The starting design is a 67-residue minibinder with three helices, set against an HTH arsR-type domain-containing protein from Bacillota. Its second helix supplies most of the interface, with the first and third touching the target on either side.

Target sequence: MNAKTVMNPARLRILEYFILHESATVAEMRRELSDIPQASLYRHMSTLVGDGWLVIESEEKKRGATERRYRLKPSVGKGEKADYMQVFDVLMSLMATFKRYFAKPDCDPVRDMLSVGTAAFLLTDEEYTELMTAMSGLLVKNIGNAPAEGRKQRRLTVISSPCEEEEQ

Starting design: MSFELFFKGNLKALKKEIKKMVEKPDPSEEDKEKVRRALTIIAAEMLRSGFSRKEVLKIYEEFLKQI

The two are predicted to dock like this:
């Protein structure tokens, strides 16, 4: 998910709109977002779809034109199936991201602070909860950051998994 | 997969950040916008993760009132 995409004020307002409304067409959105020029609104919708915030739920022809209905893109799996497919989809998305990064001719993982690592911990439920709470505090402190000199877009993906398979 | 524990931590942290902002003697517009952006992102992610819209809206509106 591209944090820079939603930091644009208009796109942030569009995201807020989809918190309040499950789905919408641009015509419906314009009733509340009338100060955004129509061409700009279509461009913002295209950007939000391309960056993975929104999906086109349906398309319908009205009076010869195609009208699109949008909603927030589910971050978890393709629907009803078990948790395995949800995990699979997340991992495939990460693989695609790394494929694009390493395809760049000027990539430098050390300079770019690319970090991949795994560690197993012996934690009580309480110790685990304290760890996750502390991490949430640091993330939330920064997730609302606006663009500024020296800030770079950084993706942190945290996966917490059971170790039962390793003991079997 | 349950995201409930993860987002419970995020909401607790957000309450703390809002409290820090409100307790400033003269919070700037950017101070308010930062926590508003954080609220919006967290609420959107909860919806994308499958939380009920009714529950998320209650949380979103409750937090927004504090900003």

The central helix lies along the target's nonpolar L12, L15 and I19 and reaches W53 and L72. The first helix covers target V140, and the third rests against target I19 and L20. Every structure here is predicted, and every effect on binding comes from computed scoring of the interface, not from measurement.

## Trial 1: position 37

What does R37K do in the binder's central helix? Computed binding is about unchanged, and the starting design stays. Arginine touches target M7, L12, G144 and A146 and hydrogen-bonds to the G144 backbone. Lysine retains only the contact with L12 and G144, which suggests that arginine's extra reach adds little.

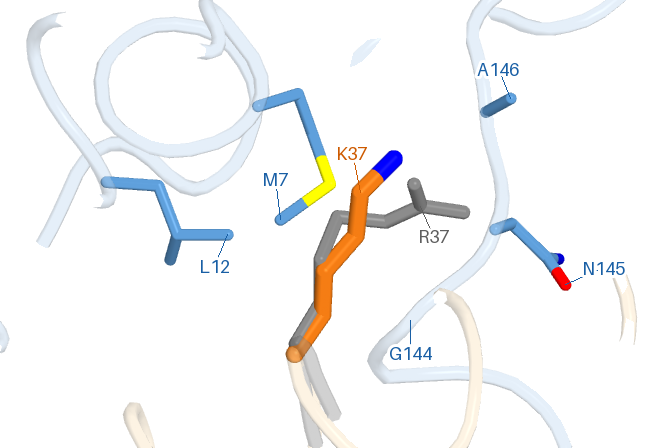
R37K near target M7, L12 and G144, with the old side chain gray, the new one orange and target residues blue. In every panel, a dashed line is a polar contact in that particular model; only those that persist from model to model count as bonds in the text.

## Trial 2: position 48

How does R48W fare at the end of the same helix? It is predicted to bind worse and is dropped. Arginine lies against target M1, W53, K73 and S75, with hydrogen bonds to the K73 backbone and to S75. Tryptophan touches only K73, so its broad, rigid ring probably cannot settle where a flexible chain does.

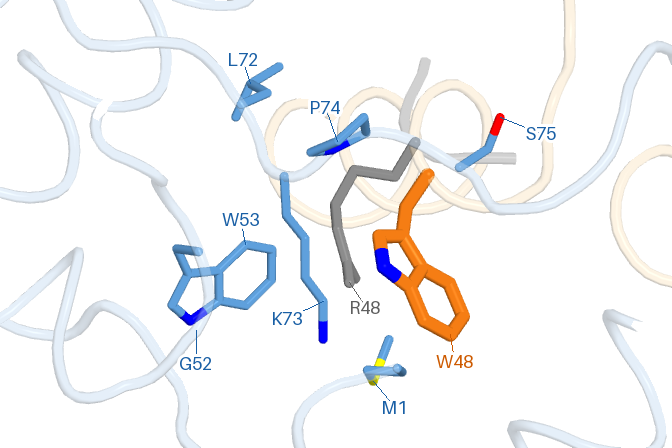
R48W with target M1, W53, K73 and S75.

## Trial 3: position 53

What follows from R53E, a charge reversal in the third helix? Computed binding goes down, so arginine stays. It donates hydrogen bonds to the backbone of target F18 and I19 and rests against E22. Glutamate cannot donate those bonds and brings its negative charge close to E22, and both changes plausibly hurt.

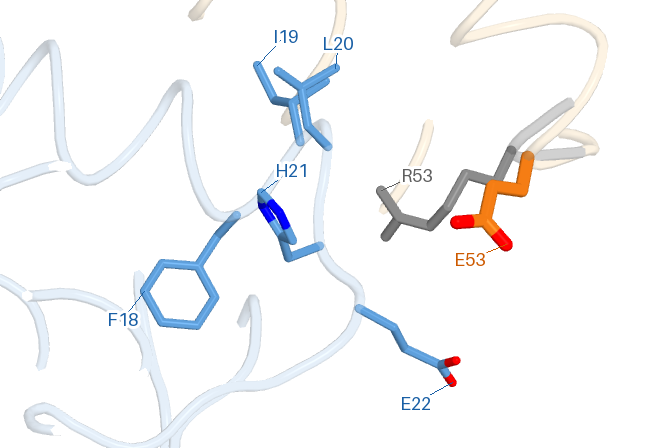
R53E with target F18, I19 and E22.

## Trial 4: position 1

Does M1V at the binder's N-terminus matter? It ranks about level and is not kept. Methionine has no stable contact, whereas valine forms a backbone hydrogen bond to target D83. That bond, at a presumably mobile chain end, seems to be worth little.

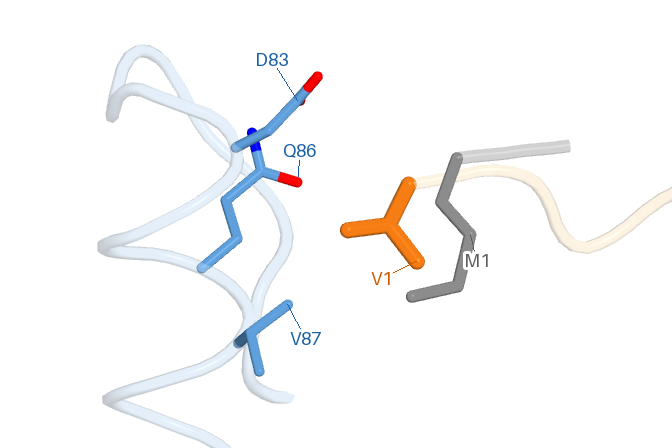
M1V with target D83, Q86 and V87.

## Trial 5: position 48

How does R48M compare with the starting design? It is predicted to bind better and becomes the best design so far. Methionine keeps contact with target M1, W53 and K73, preserves the backbone-to-backbone bond with S75, and adds L72. Arginine's other hydrogen bonds disappear. Taken with the tryptophan result, this suggests a site suited to a slender, flexible, nonpolar chain.

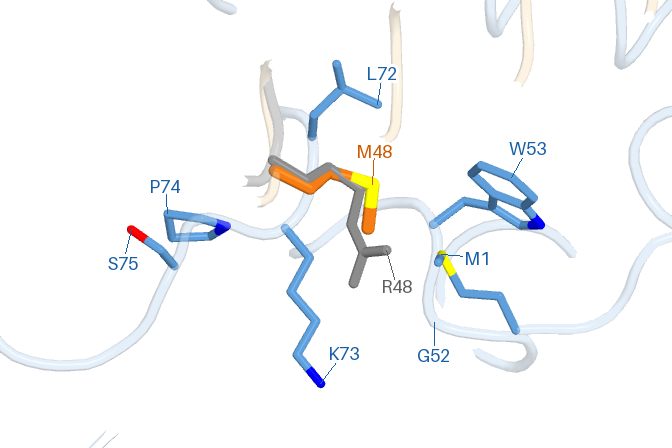
R48M with target M1, W53, L72, K73 and S75.

## Trial 6: positions 10 and 44

What happens with N10L+A44V? The pair is inferior by the score and is discarded. In the first helix, leucine gives up asparagine's hydrogen bond to target S136 while touching S136, L139 and V140. In the central helix, valine trades alanine's contact with target L15 for W53, and binder M48 loses target L72. The missing bond or local crowding could be responsible, but the mutations cannot be separated.

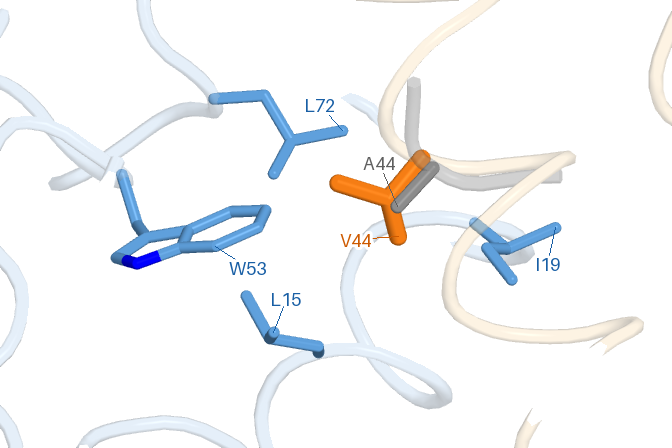
A44V with target L15, I19, W53 and L72.

## Trial 7: position 2

What is the effect of S2I, just before the first helix? Computed binding goes up, and the mutation joins R48M in the best design so far. Serine makes no lasting contact, while isoleucine leans against target D83. A nonpolar side chain cannot pair with aspartate's charge, so any benefit probably comes from covering more surface at the edge of the interface.

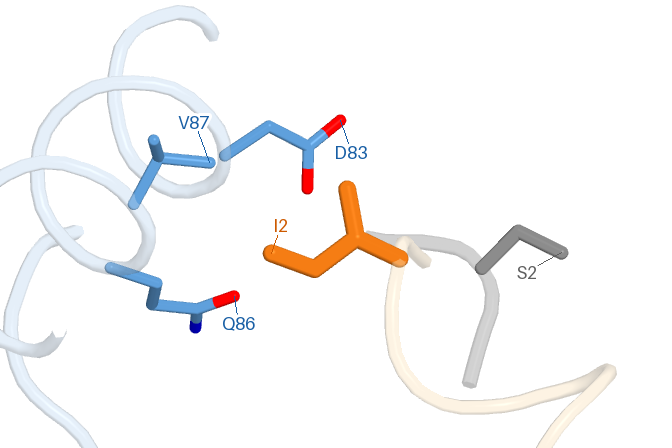
S2I with target D83, Q86 and V87.

## Trial 8: position 5

Does L5M in the first helix change the picture? Predicted binding holds roughly steady, and leucine is retained. Both side chains rest against target Y128, whose aromatic ring appears to accept either nonpolar partner.

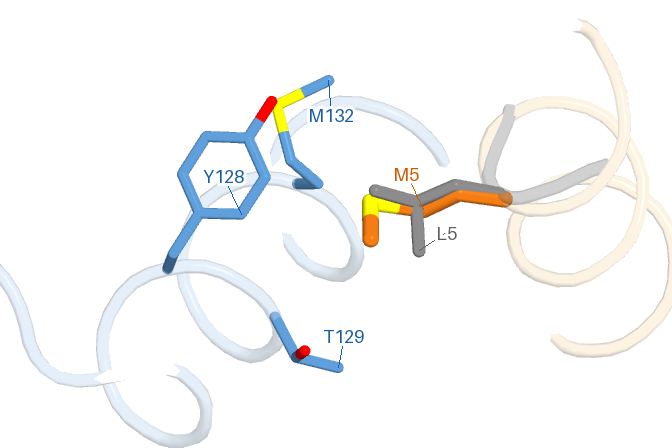
L5M with target Y128, T129 and M132.

## Trial 9: position 44

What does A44P do to the complex? It is predicted to destabilize it severely and is rejected. Alanine nestles among target L15, I19 and L72. Proline exchanges L15 for W53, while binder L47 loses target I19 and L72, and binder M48 also loses L72. Proline lacks the backbone NH that a helix needs, so it likely distorts this stretch and displaces its neighbours.

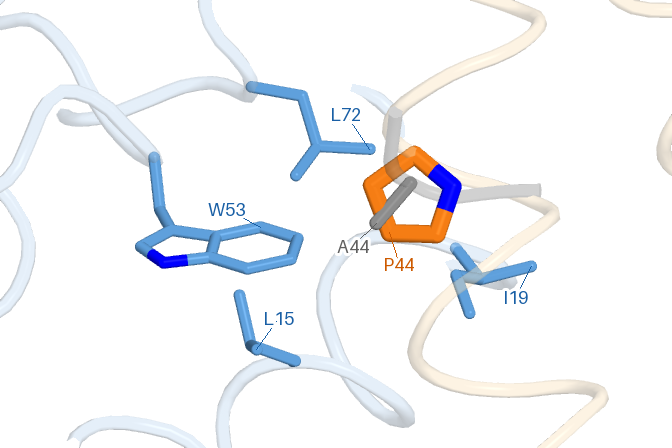
A44P with target L15, I19, W53 and L72.

## Trial 10: positions 40 and 43

Where does T40I+A43S rank? It ranks better, and both central-helix mutations enter the best design so far. Threonine touches target L15 and hydrogen-bonds to E16. Isoleucine gives up that bond but spans L12, L15, E16 and I19, while binder Y60 gains a hydrogen bond to target E16. Serine touches target I19, as alanine did. Fuller nonpolar coverage is a plausible explanation, though neither mutation is tested alone.

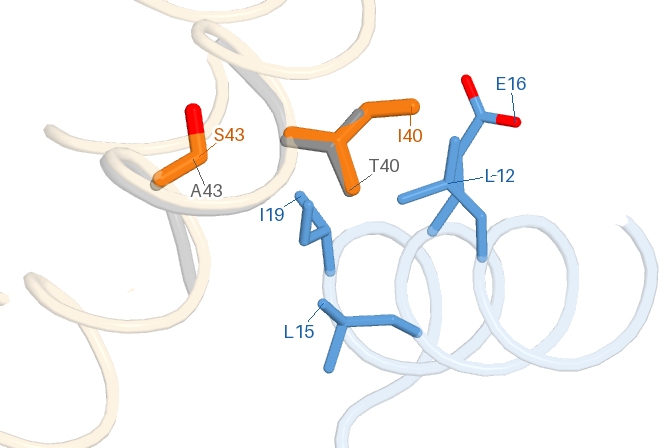
T40I+A43S with target L12, L15, E16 and I19.

## Trial 11: position 34

How does K34F perform near the start of the central helix? The design is predicted to bind worse, so lysine remains. Lysine hydrogen-bonds to target N145 and the backbone of K141. Phenylalanine touches K141, N142, G144 and N145 but forms neither bond, suggesting that this polar turn prefers a donor. Farther away, binder I2, F3 and L5 lose their contacts with target D83, Q86 and Y128, respectively.

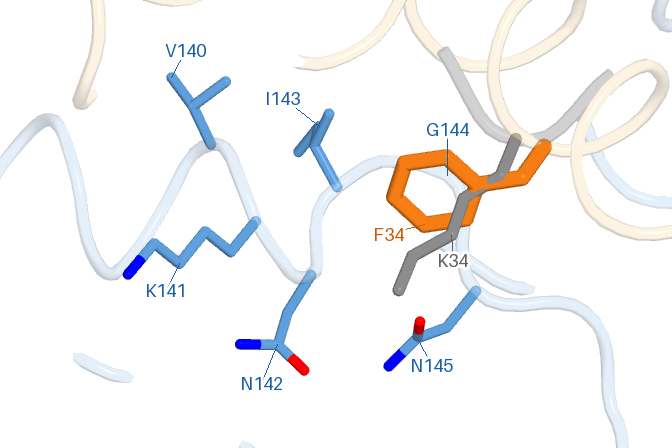
K34F with target K141, N142, G144 and N145.

## Trial 12: positions 44 and 45

What comes of A44V+E45L? Computed binding goes down, and the pair is set aside. Valine keeps target L15, I19 and L72 and adds W53. Leucine retains glutamate's contact with W53 but loses target M1. Binder I2, F3 and L5 again lose their partners. Both designs with V44 rank worse, which hints at limited room, but each carries a second mutation.

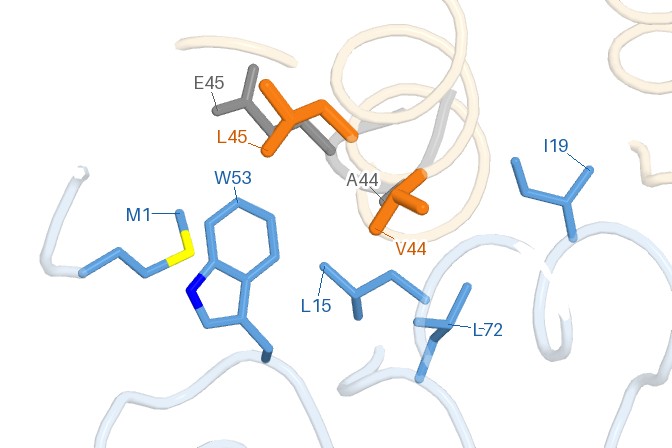
A44V+E45L with target M1, L15, I19, W53 and L72.

## Trial 13: positions 36 and 43

How does R36H+S43I compare? The score barely moves, and neither mutation is carried forward. Histidine replaces arginine's salt bridge to target E16 with a hydrogen bond. Isoleucine touches target I19 just as serine does, while binder A44 loses target L72. Both positions may be tolerant, or the effects may cancel.

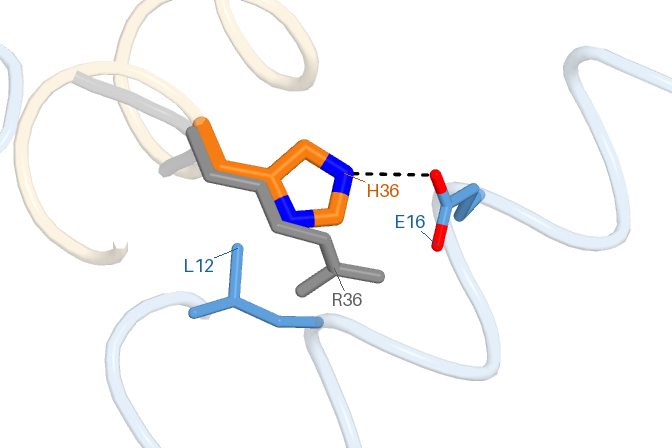
R36H with target L12 and E16.

## Trial 14: position 1

What about M1N at the binder's N-terminus? It ranks worse and is not adopted. Methionine only grazes target D83, and asparagine finds no stable partner, so local contacts do not explain the result. Elsewhere, binder I2 and F3 lose target D83 and Q86, and binder N10 loses its hydrogen bond to target S136, suggesting a shifted first helix.

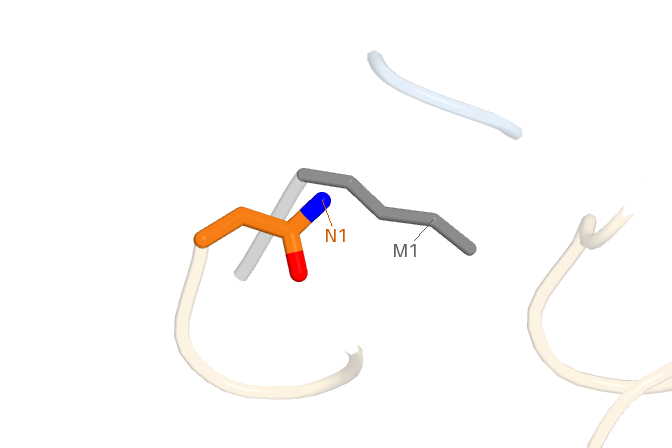
M1N, with the old binder laid onto the new pose and no target residue close enough to be drawn.

## Trial 15: positions 34 and 57

What is the result of K34F+L57K? The pair is predicted to destabilize the complex and is dropped. Phenylalanine again forfeits the hydrogen bonds to target K141 and N145. In the third helix, leucine covers target I19 and L20, whereas lysine reaches only L20. A charge may suit that nonpolar patch poorly, but K34F already ranks worse alone, so the share of L57K is unknown.

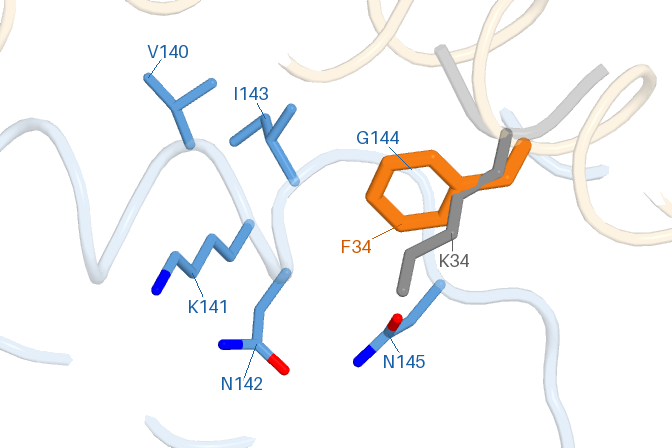
K34F with target K141, N142, G144 and N145.

## Trial 16: positions 14 and 60

How does L14F+Y60K turn out? It is inferior by the score, leaving the best design so far unchanged. Phenylalanine keeps leucine's contact with target V140 and adds S136. Tyrosine hydrogen-bonds to target E16 and covers I19 and L20, while lysine offers only a salt bridge to E16. Lost nonpolar cover may outweigh that charge pair, though the larger ring at position 14 could also be responsible.

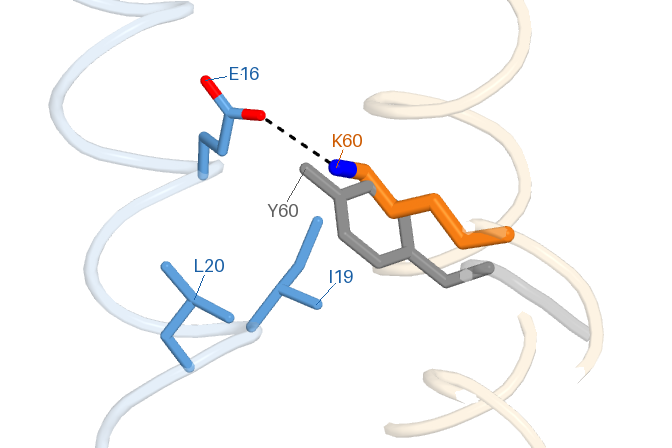
Y60K with target E16, I19 and L20.

## The overall best

The best design comes from trial 10 and carries S2I+T40I+A43S+R48M. It ranks far better than the start, and its interface is predicted with confidence.

Final design: MIFELFFKGNLKALKKEIKKMVEKPDPSEEDKEKVRRALIIISAEMLMSGFSRKEVLKIYEEFLKQI

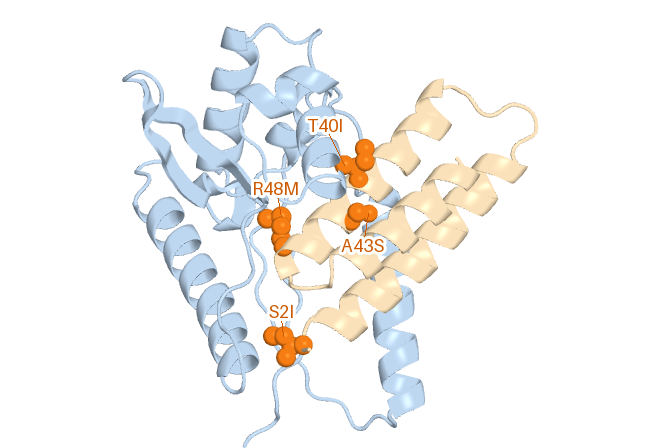
The whole final complex, with the target pale blue, the binder pale orange and side chains that differ from the start as orange spheres.

## What this target wants

The predictions favor an intact central helix with a nonpolar face. Binder I40 covers target L12, L15 and I19, and the small A44 fits beside L15 and L72. Position 48 does best with flexible methionine against target W53 and L72. At the edge, isoleucine at position 2 is favored over serine.

Around this core, the predictions favor hydrogen-bond donors: binder K34 for target K141 and N145, and binder R53 for the backbone of target F18 and I19. Binder N10, L57 and Y60 also look worth keeping, though they change only in paired mutations. Positions 5 and 37 tolerate the conservative swaps tried.

The predictions disfavor proline at 44 most strongly, along with aromatic rings at 34 and 48, glutamate at 53 beside target E22, asparagine at 1 and, less certainly, valine at 44.